# Two Helices on a Charged Toxin Surface

The surface covered by this binder is a patchwork of charge. Loops carrying acidic and basic side chains surround a short stretch of strand, a helix adds two lysines at one edge, and a proline-rich segment near the C-terminus offers a less polar place to rest. The target is a Bacterial toxin 50 domain-containing protein from Enterococcus, and the binder is a 65-residue minibinder. Every structure and every verdict here was computed; none was measured in a laboratory.

Target sequence: MANLGIGKDILDKINDVTVWQANKRVKEIKDSKEKLPQQGLVTGGVEGAPPVDAGKQGKHQEGHRNNEQSLEDKSTWIDGENGVRETQEAWEKGRWAENREGTVKEYDTGRVIGSDGVTTEIKVHIDGKGNIHGCPKIPPKEE

Starting binder sequence: PSFKEIIEMIIEAVKDAQDILNIAKAMVYKSDKLSEDEKDRIVDKIEDILDRLDYIKSRLRLMIQ

The two are predicted to dock like this:
Amino acid sequence: MANLGIGKDILDKINDVTVWQANKRVKEIKDSKEKLPQQGLVTGGVEGAPPVDAGKQGKHQEGHRNNEQSLEDKSTWIDGENGVRETQEAWEKGRWAENREGTVKEYDTGRVIGSDGVTTEIKVHIDGKGNIHGCPKIPPKEE
Amino acid sequence: PSFKEIIEMIIEAVKDAQDILNIAKAMVYKSDKLSEDEKDRIVDKIEDILDRLDYIKSRLRLMIQ
Repeated sequence: MANLGIGKDILDKINDVTVWQANKRVKEIKDSKEKLPQQGLVTGGVEGAPPVDAGKQGKHQEGHRNNEQSLEDKSTWIDGENGVRETQEAWEKGRWAENREGTVKEYDTGRVIGSDGVTTEIKVHIDGKGNIHGCPKIPPKEE
Repeated sequence: PSFKEIIEMIIEAVKDAQDILNIAKAMVYKSDKLSEDEKDRIVDKIEDILDRLDYIKSRLRLMIQ
């Protein structure tokens, strides 16, 4: 089963959403530790990158309501950072994850970006509206 | 079959499950019976499952490394 049709479907959806998105406001986040709004779109100023869904991104920010209300432990960015600029950069630089072509990219920054003190890789999802959100990609643990 | 071959077969089964879920995701997006909010909620759950399958594949690959 090839994923080519699914990737095209996502791209077609992004085009439709782009027309609707022309009327939405995107808040610029310049401070890496700024607490994200609970909803809406934000940008870290990465030219050409899609906007970031603040609500989904906030699930990965320490101290954010959406992280605190999660039923599952979510990976979080180092030092209480929001990760918005890093997510946009990872989307621009990353590669499609295996069997996730069209919807998930991965990018190894080569530096610690996770609150666990060891995670260096970012996972970024794009949704059907063309917005992204990202988190530290926790490496598999050995037994 | 060997231990490595068994683990490789399980990895292939996980890939097949991901393919089915990607098809399901495409069907959700194409539905004319679901609101945009319903599509978002269902796709978010499918993406969560796909993320967990990615992690499982990574752990399985460590077992035969």

In the starting model, helix 1 of the binder ran along the target's Glu98–Thr103 loop and reached Gly128. Helix 2 carried a row of acids facing the target's Lys56, Arg100, Lys123 and Lys129, and its far end lay against Pro140. This starting design was the first baseline; each variant below was compared with the best design found up to that point.

## The Arg100 loop and the Pro140 segment

The first variant joined two edits on the binder's helix 2, Glu47→Thr and Ser58→Gly. Its predicted binding improved, and both edits entered the baseline. Glu47 had formed a salt bridge with the target's Arg100 and lain against His125, whereas Thr47 only grazed both. Gly58 likewise lost most of Ser58's contact with Pro140. Binder Lys25 gave up a hydrogen bond to Thr103, while Leu62 gained contact with Lys141. The contacts mostly thinned, so they do not explain the gain, and the two edits cannot be separated.

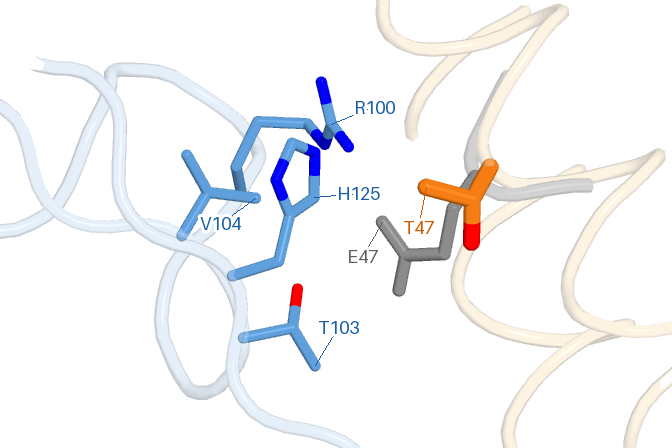
Binder edit Glu47→Thr near target residues Arg100, Thr103, Val104 and His125, with the old side chain gray, the new one orange and the target's residues blue. In every panel, a dashed line is a polar contact in that particular model; only those that persist from model to model count as bonds in the text.

Next came Lys25→Arg, a single edit on helix 1 facing the Arg100–Thr103 stretch. Predicted affinity fell, and the baseline stood. Lys25 had sat close to the target's Arg100, positive beside positive. Arg25 kept that awkward neighbor and added a hydrogen bond to Thr103. The modelled contacts look no poorer than before, so they leave the decline unexplained.

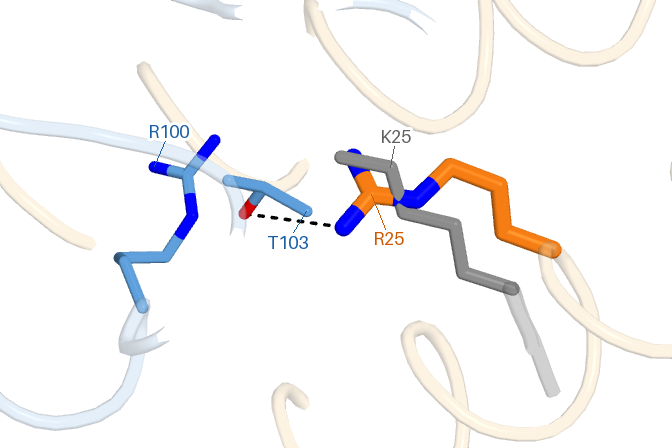
Binder edit Lys25→Arg near target residues Arg100 and Thr103.

Another variant paired Gln18→Phe on helix 1 with Tyr55→Phe on helix 2. It was predicted to bind worse than the baseline, which was kept. Phe18 moved from the target's Asn99 to Arg100, while Phe55 still rested against Pro140, as Tyr55 had. Nearby, binder Lys15 lost its salt bridge with Glu98 and its backbone hydrogen bond to Asn99, and Asp19 lost a hydrogen bond to Asn99. A new salt bridge joined binder Asp54 to Lys137. The lost polar contacts around Asn99 may have outweighed that gain, but neither edit can be blamed alone.

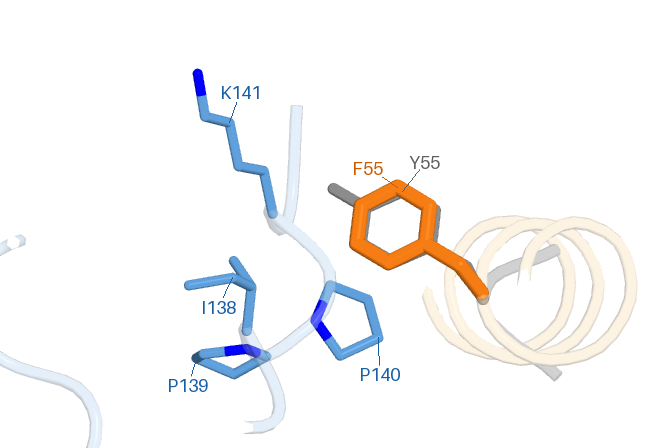
Binder edit Tyr55→Phe near target residues Ile138, Pro139, Pro140 and Lys141.

## The Gly128 turn and the Arg100–Lys123 pair

Tyr29→Phe, tested alone, changed the residue near the end of helix 1 that meets the target's Gly128. Predicted binding was reduced, and the edit was dropped. Tyr29 had lain against Gly128 and hydrogen-bonded to its backbone. Phe29 touched more of the target, including Ile6, Ile10, Thr103 and Asp127, but the binder also shifted its position. The missing hydroxyl, which removes a chance for polar contact, is one possible reason; the shift makes it hard to be sure.

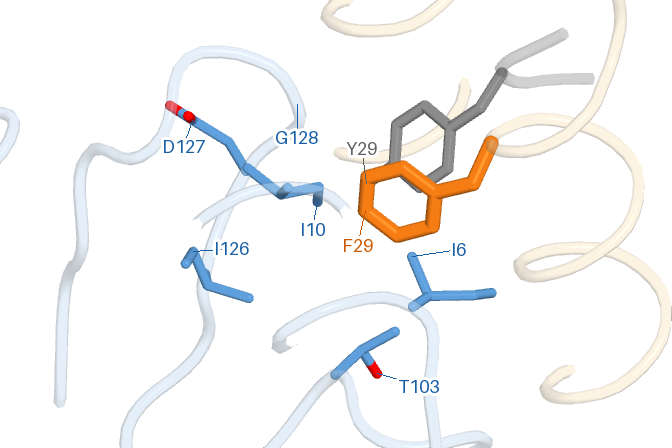
Binder edit Tyr29→Phe near target residues Ile6, Ile10, Thr103, Ile126, Asp127 and Gly128.

On helix 2, Asp51→Lys was combined with Tyr55→His. The pair was predicted to be strongly harmful, and the baseline did not change. Asp51 had bridged two basic target residues, Arg100 and Lys123, and hydrogen-bonded to His125; Tyr55 had rested against Pro140. With both edits, the model no longer placed the binder reliably, so new contacts cannot be read. Lys51 would set a positive charge against two others, a likely source of repulsion, though His55 may have contributed.

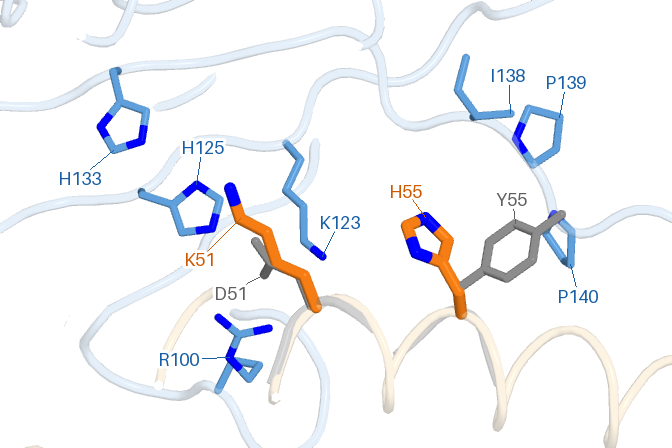
Binder edits Asp51→Lys and Tyr55→His near target residues Arg100, Lys123, His125, His133, Ile138, Pro139 and Pro140, with the variant laid onto the earlier design's pose.

Two helix 1 edits followed together, Asp19→Ala and Tyr29→Phe. Predicted affinity fell, leaving the baseline in place. Asp19 had hydrogen-bonded to the target's Asn99, and Ala19 made no lasting contact. Phe29 still lay against Gly128 but without Tyr29's hydrogen bond to the backbone there. Both replacements removed polar groups, which probably made the interface less well matched; their shares are unknown.

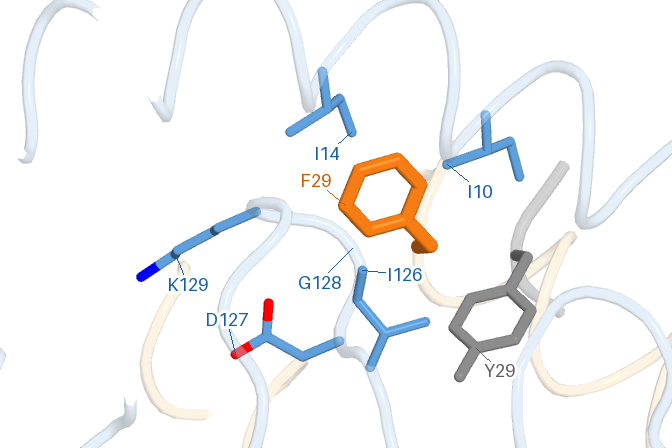
Binder edit Tyr29→Phe near target residues Ile10, Ile14, Ile126, Asp127, Gly128 and Lys129.

## The Glu98–Asn99 loop and the lysine edge

Lys15→Arg and Asn22→Ala both fell on helix 1, along the target's Glu98–Glu101 loop. The variant was predicted to bind worse, and neither edit was retained. Lys15 had held Glu98 through a salt bridge and also met Asn99; Arg15, though still positive, settled on nothing. Asn22 had hydrogen-bonded to the backbone of Asn99, while Ala22 merely touched Arg100. The binder shifted, and its Asp19 exchanged a hydrogen bond to Asn99 for a salt bridge with Arg100. Ala22's lack of a polar side chain may have hurt, but the shift and the paired edit blur the cause.

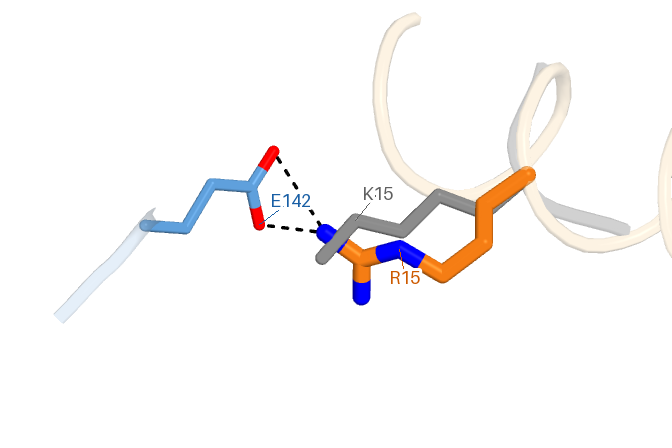
Binder edit Lys15→Arg near target residue Glu142, with the old binder laid onto the new pose.

Asp40→Trp replaced an acid on helix 2 at the target's lysine-bearing edge. Predicted binding was greatly reduced, so Asp40 stayed. Asp40 had made only a light contact with Lys129, and Trp40 made an equally light one with Lys56. Binder Leu62 also lost its contact with Lys141. Removing a negative charge near lysines is a plausible cost, but these small changes do not account for so large a drop.

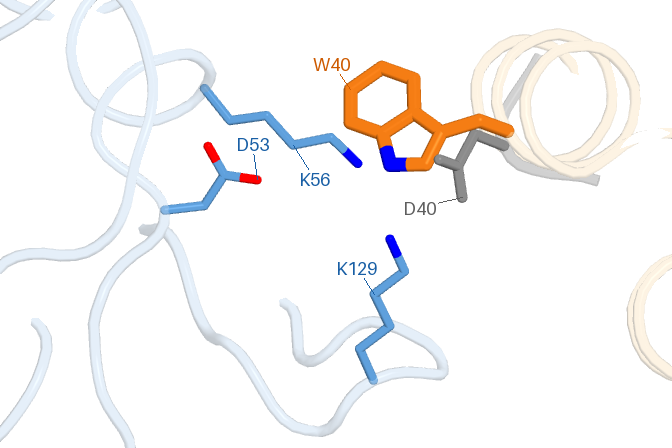
Binder edit Asp40→Trp near target residues Asp53, Lys56 and Lys129.

Back on helix 1, a variant combined Lys15→Ala with Gln18→Leu. It was predicted to be far worse than the baseline, and both edits were set aside. Lys15's salt bridge with Glu98 vanished along with its contacts to Asn99, and Leu18 did not keep Gln18's hold on Asn99. The binder moved, and its Leu50 lost touch with Arg100. Ala15 has no charge to offer Glu98, a likely part of the loss, although Leu18 changed at the same time.

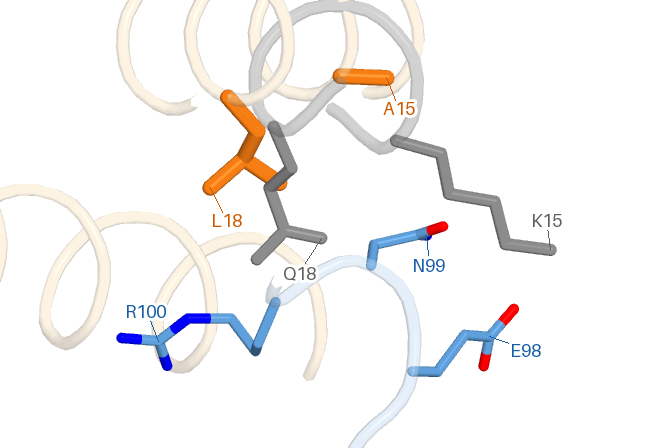
Binder edits Lys15→Ala and Gln18→Leu near target residues Glu98, Asn99 and Arg100.

Gln18→Met on helix 1 was then paired with Val43→Ser on helix 2. The combination was predicted to bind better, and both edits joined the baseline. Met18 lay against Asn99, as Gln18 had, and also against Arg100. Position 43 made no steady contact with the target before or after. Elsewhere, binder Asp40 gained a salt bridge with Lys129, Asp54 gained one with Lys137, and Lys57 hydrogen-bonded to Asn99. Met18's wider contact may have helped, but Ser43 shares the result.

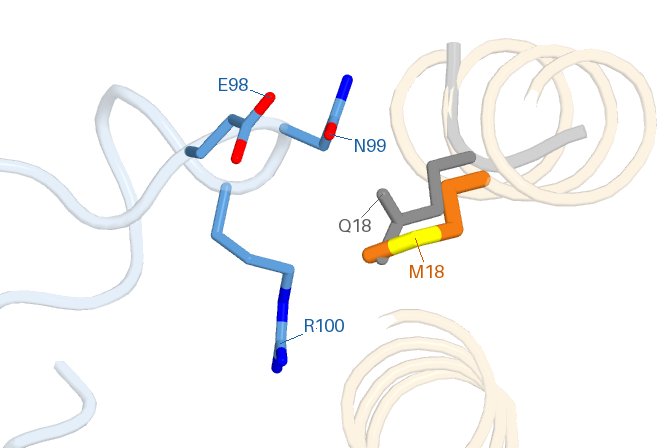
Binder edit Gln18→Met near target residues Glu98, Asn99 and Arg100.

## The middle and far ends of the helices

Leu50→Phe and Leu62→Glu changed two contact residues on helix 2. Predicted binding was much reduced, and the baseline was left alone. Leu50 had rested against the target's Arg100, and Leu62 against Pro140, Lys141 and Glu142. The model gave no dependable placement for the variant, so its contacts remain unknown. Glu62 would bring a negative charge close to Glu142 and replace a nonpolar side chain beside Pro140, a plausible problem that cannot be separated from Phe50.

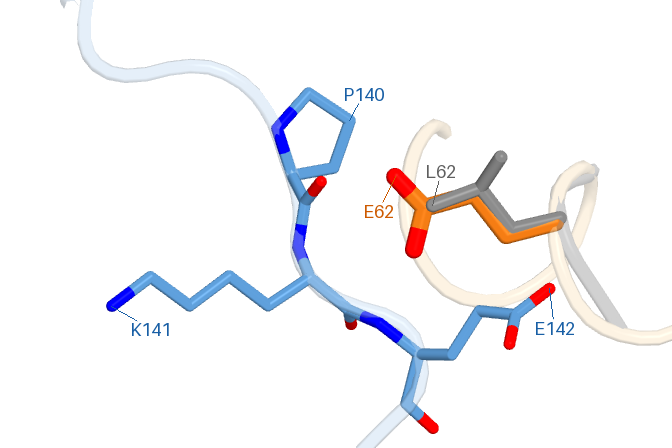
Binder edit Leu62→Glu near target residues Pro140, Lys141 and Glu142, with the variant laid onto the earlier design's pose.

Asp19→Asn, made alone, exchanged an acid for its neutral amide counterpart beside the target's Asn99. Predicted affinity rose, and Asn19 became part of the baseline. Asp19 had made only slight contact by this stage, whereas Asn19 hydrogen-bonded to Asn99 and lay against it. Binder Asn22 also turned to new partners, hydrogen-bonding to Thr103 and the backbone of Glu101. Some contacts were lost, including Tyr29's hydrogen bond to the Gly128 backbone and Asp40's salt bridge with Lys129. A neutral, polar amide probably suits Asn99 better than a charged acid.

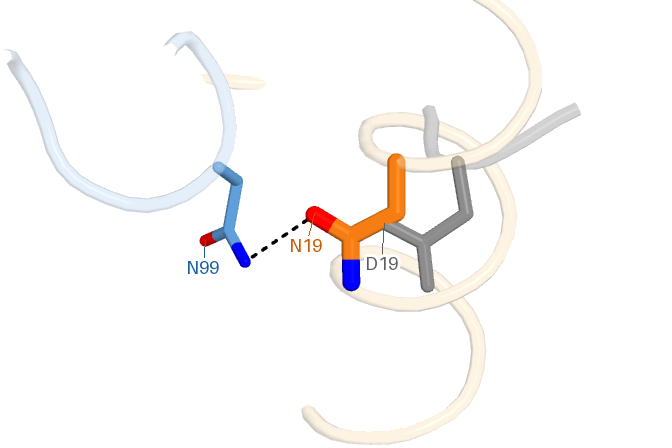
Binder edit Asp19→Asn near target residue Asn99.

A further variant brought together Tyr29→His on helix 1 and Asp51→Thr on helix 2. It was predicted to bind far worse, and the baseline held. Tyr29 had lain against Asp127 and Gly128, while Asp51 had formed salt bridges with Arg100 and Lys123. No trustworthy arrangement of the variant emerged, so neither new side chain can be assigned a contact. Thr51 lacks the negative charge that had answered those two basic residues, a likely contributor, with His29's share unresolved.

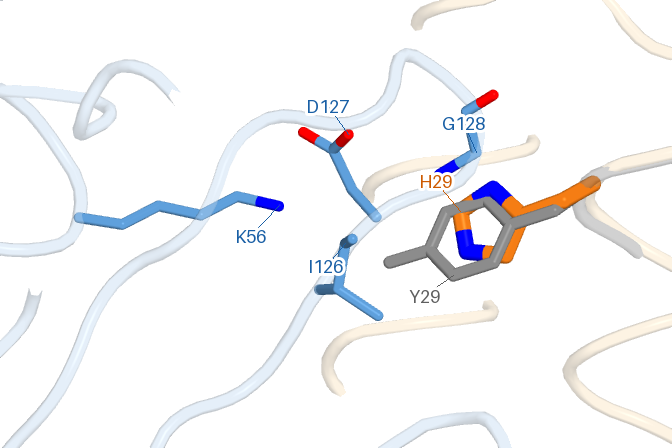
Binder edit Tyr29→His near target residues Lys56, Ile126, Asp127 and Gly128, with the variant laid onto the earlier design's pose.

## The Glu98 contact and the C-terminal segment

Lys15→His was joined with Tyr55→Glu, one edit on each helix. The pair was predicted to be severely harmful, and the baseline was unchanged. His15 hydrogen-bonded to the target's Asn99 but lost Lys15's salt bridge with Glu98. Glu55 made no lasting contact where Tyr55 had rested against Pro140. Binder Met18 and Asn22 also lost contact with Arg100, although Asp40 regained its salt bridge with Lys129. Replacing an aromatic ring with a charged side chain beside proline was probably unfavorable, but His15 also changed the interface.

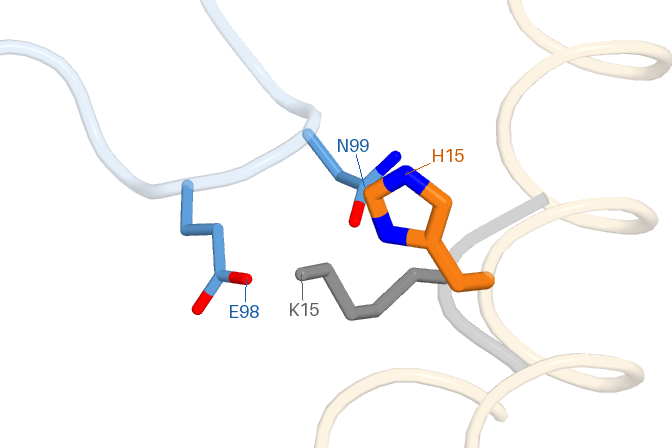
Binder edit Lys15→His near target residues Glu98 and Asn99.

Lys15→Thr and Arg59→Tyr were also tried together. Predicted binding fell sharply, and both original residues were kept. Thr15 only brushed Asn99, without the salt bridge to Glu98. Arg59 had formed a salt bridge with the target's Glu143, hydrogen-bonded to the backbone of Lys141 and lain against Pro140; Tyr59 was left resting against Glu142. Each edit removed a positive charge that had faced a target acid, which likely accounts for part of the loss.

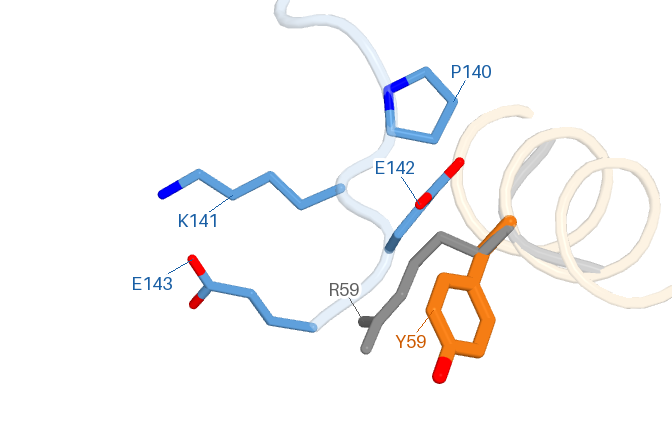
Binder edit Arg59→Tyr near target residues Pro140, Lys141, Glu142 and Glu143, with the old binder laid onto the new pose.

Met18→Leu on helix 1 was paired with Tyr55→Phe on helix 2. The variant was predicted to bind much worse, and the baseline kept Met18 and Tyr55. Leu18 touched Asn99 but no longer Arg100, while Phe55 still lay against Pro140. Binder Lys25 lost contact with Thr103, and Glu36 no longer rested against Lys129. Asp40 regained a salt bridge with Lys129, and Asp51 a hydrogen bond to His125. Leu18's narrower contact may have mattered, yet the mixed changes do not explain the size of the fall.

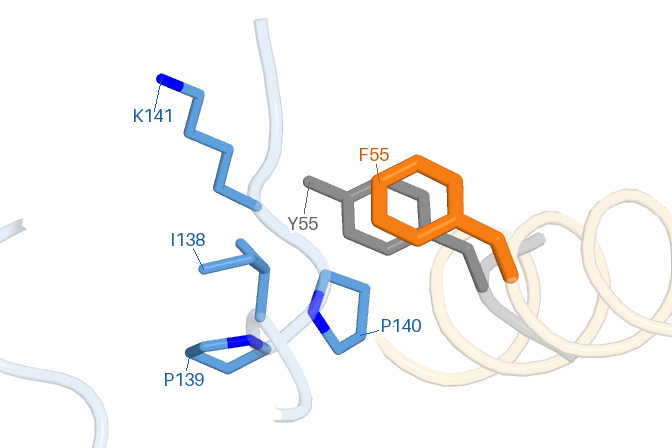
Binder edit Tyr55→Phe near target residues Ile138, Pro139, Pro140 and Lys141.

The overall best was therefore the baseline carrying Glu47→Thr, Ser58→Gly, Gln18→Met, Val43→Ser and Asp19→Asn. It was predicted to bind far better than the starting design, and its interface was modelled with confidence.

Final binder sequence: PSFKEIIEMIIEAVKDAMNILNIAKAMVYKSDKLSEDEKDRISDKITDILDRLDYIKGRLRLMIQ

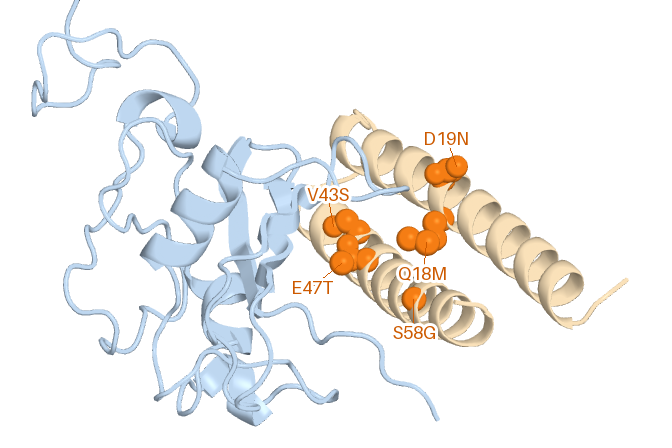
The whole final complex, with the target pale blue, the binder pale orange and the side chains that differ from the start shown as orange spheres.

## What this target wants from a binder

The predictions favor a binder whose charges answer the target's own. On helix 1, Lys15 pairs with the target's Glu98; Arg, Ala, His and Thr there all accompanied weaker predictions, though always alongside a second edit. On helix 2, Asp51 faces Arg100 and Lys123, and neither Lys nor Thr served in its place, again in paired edits. Asp40 belongs near the lysine edge, where Trp alone was strongly disfavored. Arg59 suits the acidic C-terminal segment, on the evidence of one paired test.

Around Asn99, the clearest lesson is Asn19: a neutral, polar side chain was favored over Asp in a single-edit comparison. Met18 is the preferred neighbor, with Phe and Leu faring poorly, but its own gain arrived with Ser43. Asn22 adds polar contacts to the same loop.

Tyr29 is favored at the Gly128 turn. Phe was worse even when tested alone, yet the hydrogen bond to the Gly128 backbone cannot be essential, because the best design lacks it. Near Pro140, the evidence supports keeping Tyr55 and the nonpolar Leu62, with doubt left by the paired edits.

What to avoid is a positive charge facing Arg100 and Lys123, the loss of Lys15's partner contact with Glu98, and the assumption that more contacts mean stronger predicted binding. Thr47 and Gly58 touched less and came with an improvement, while Arg25 gained a hydrogen bond and was still disfavored.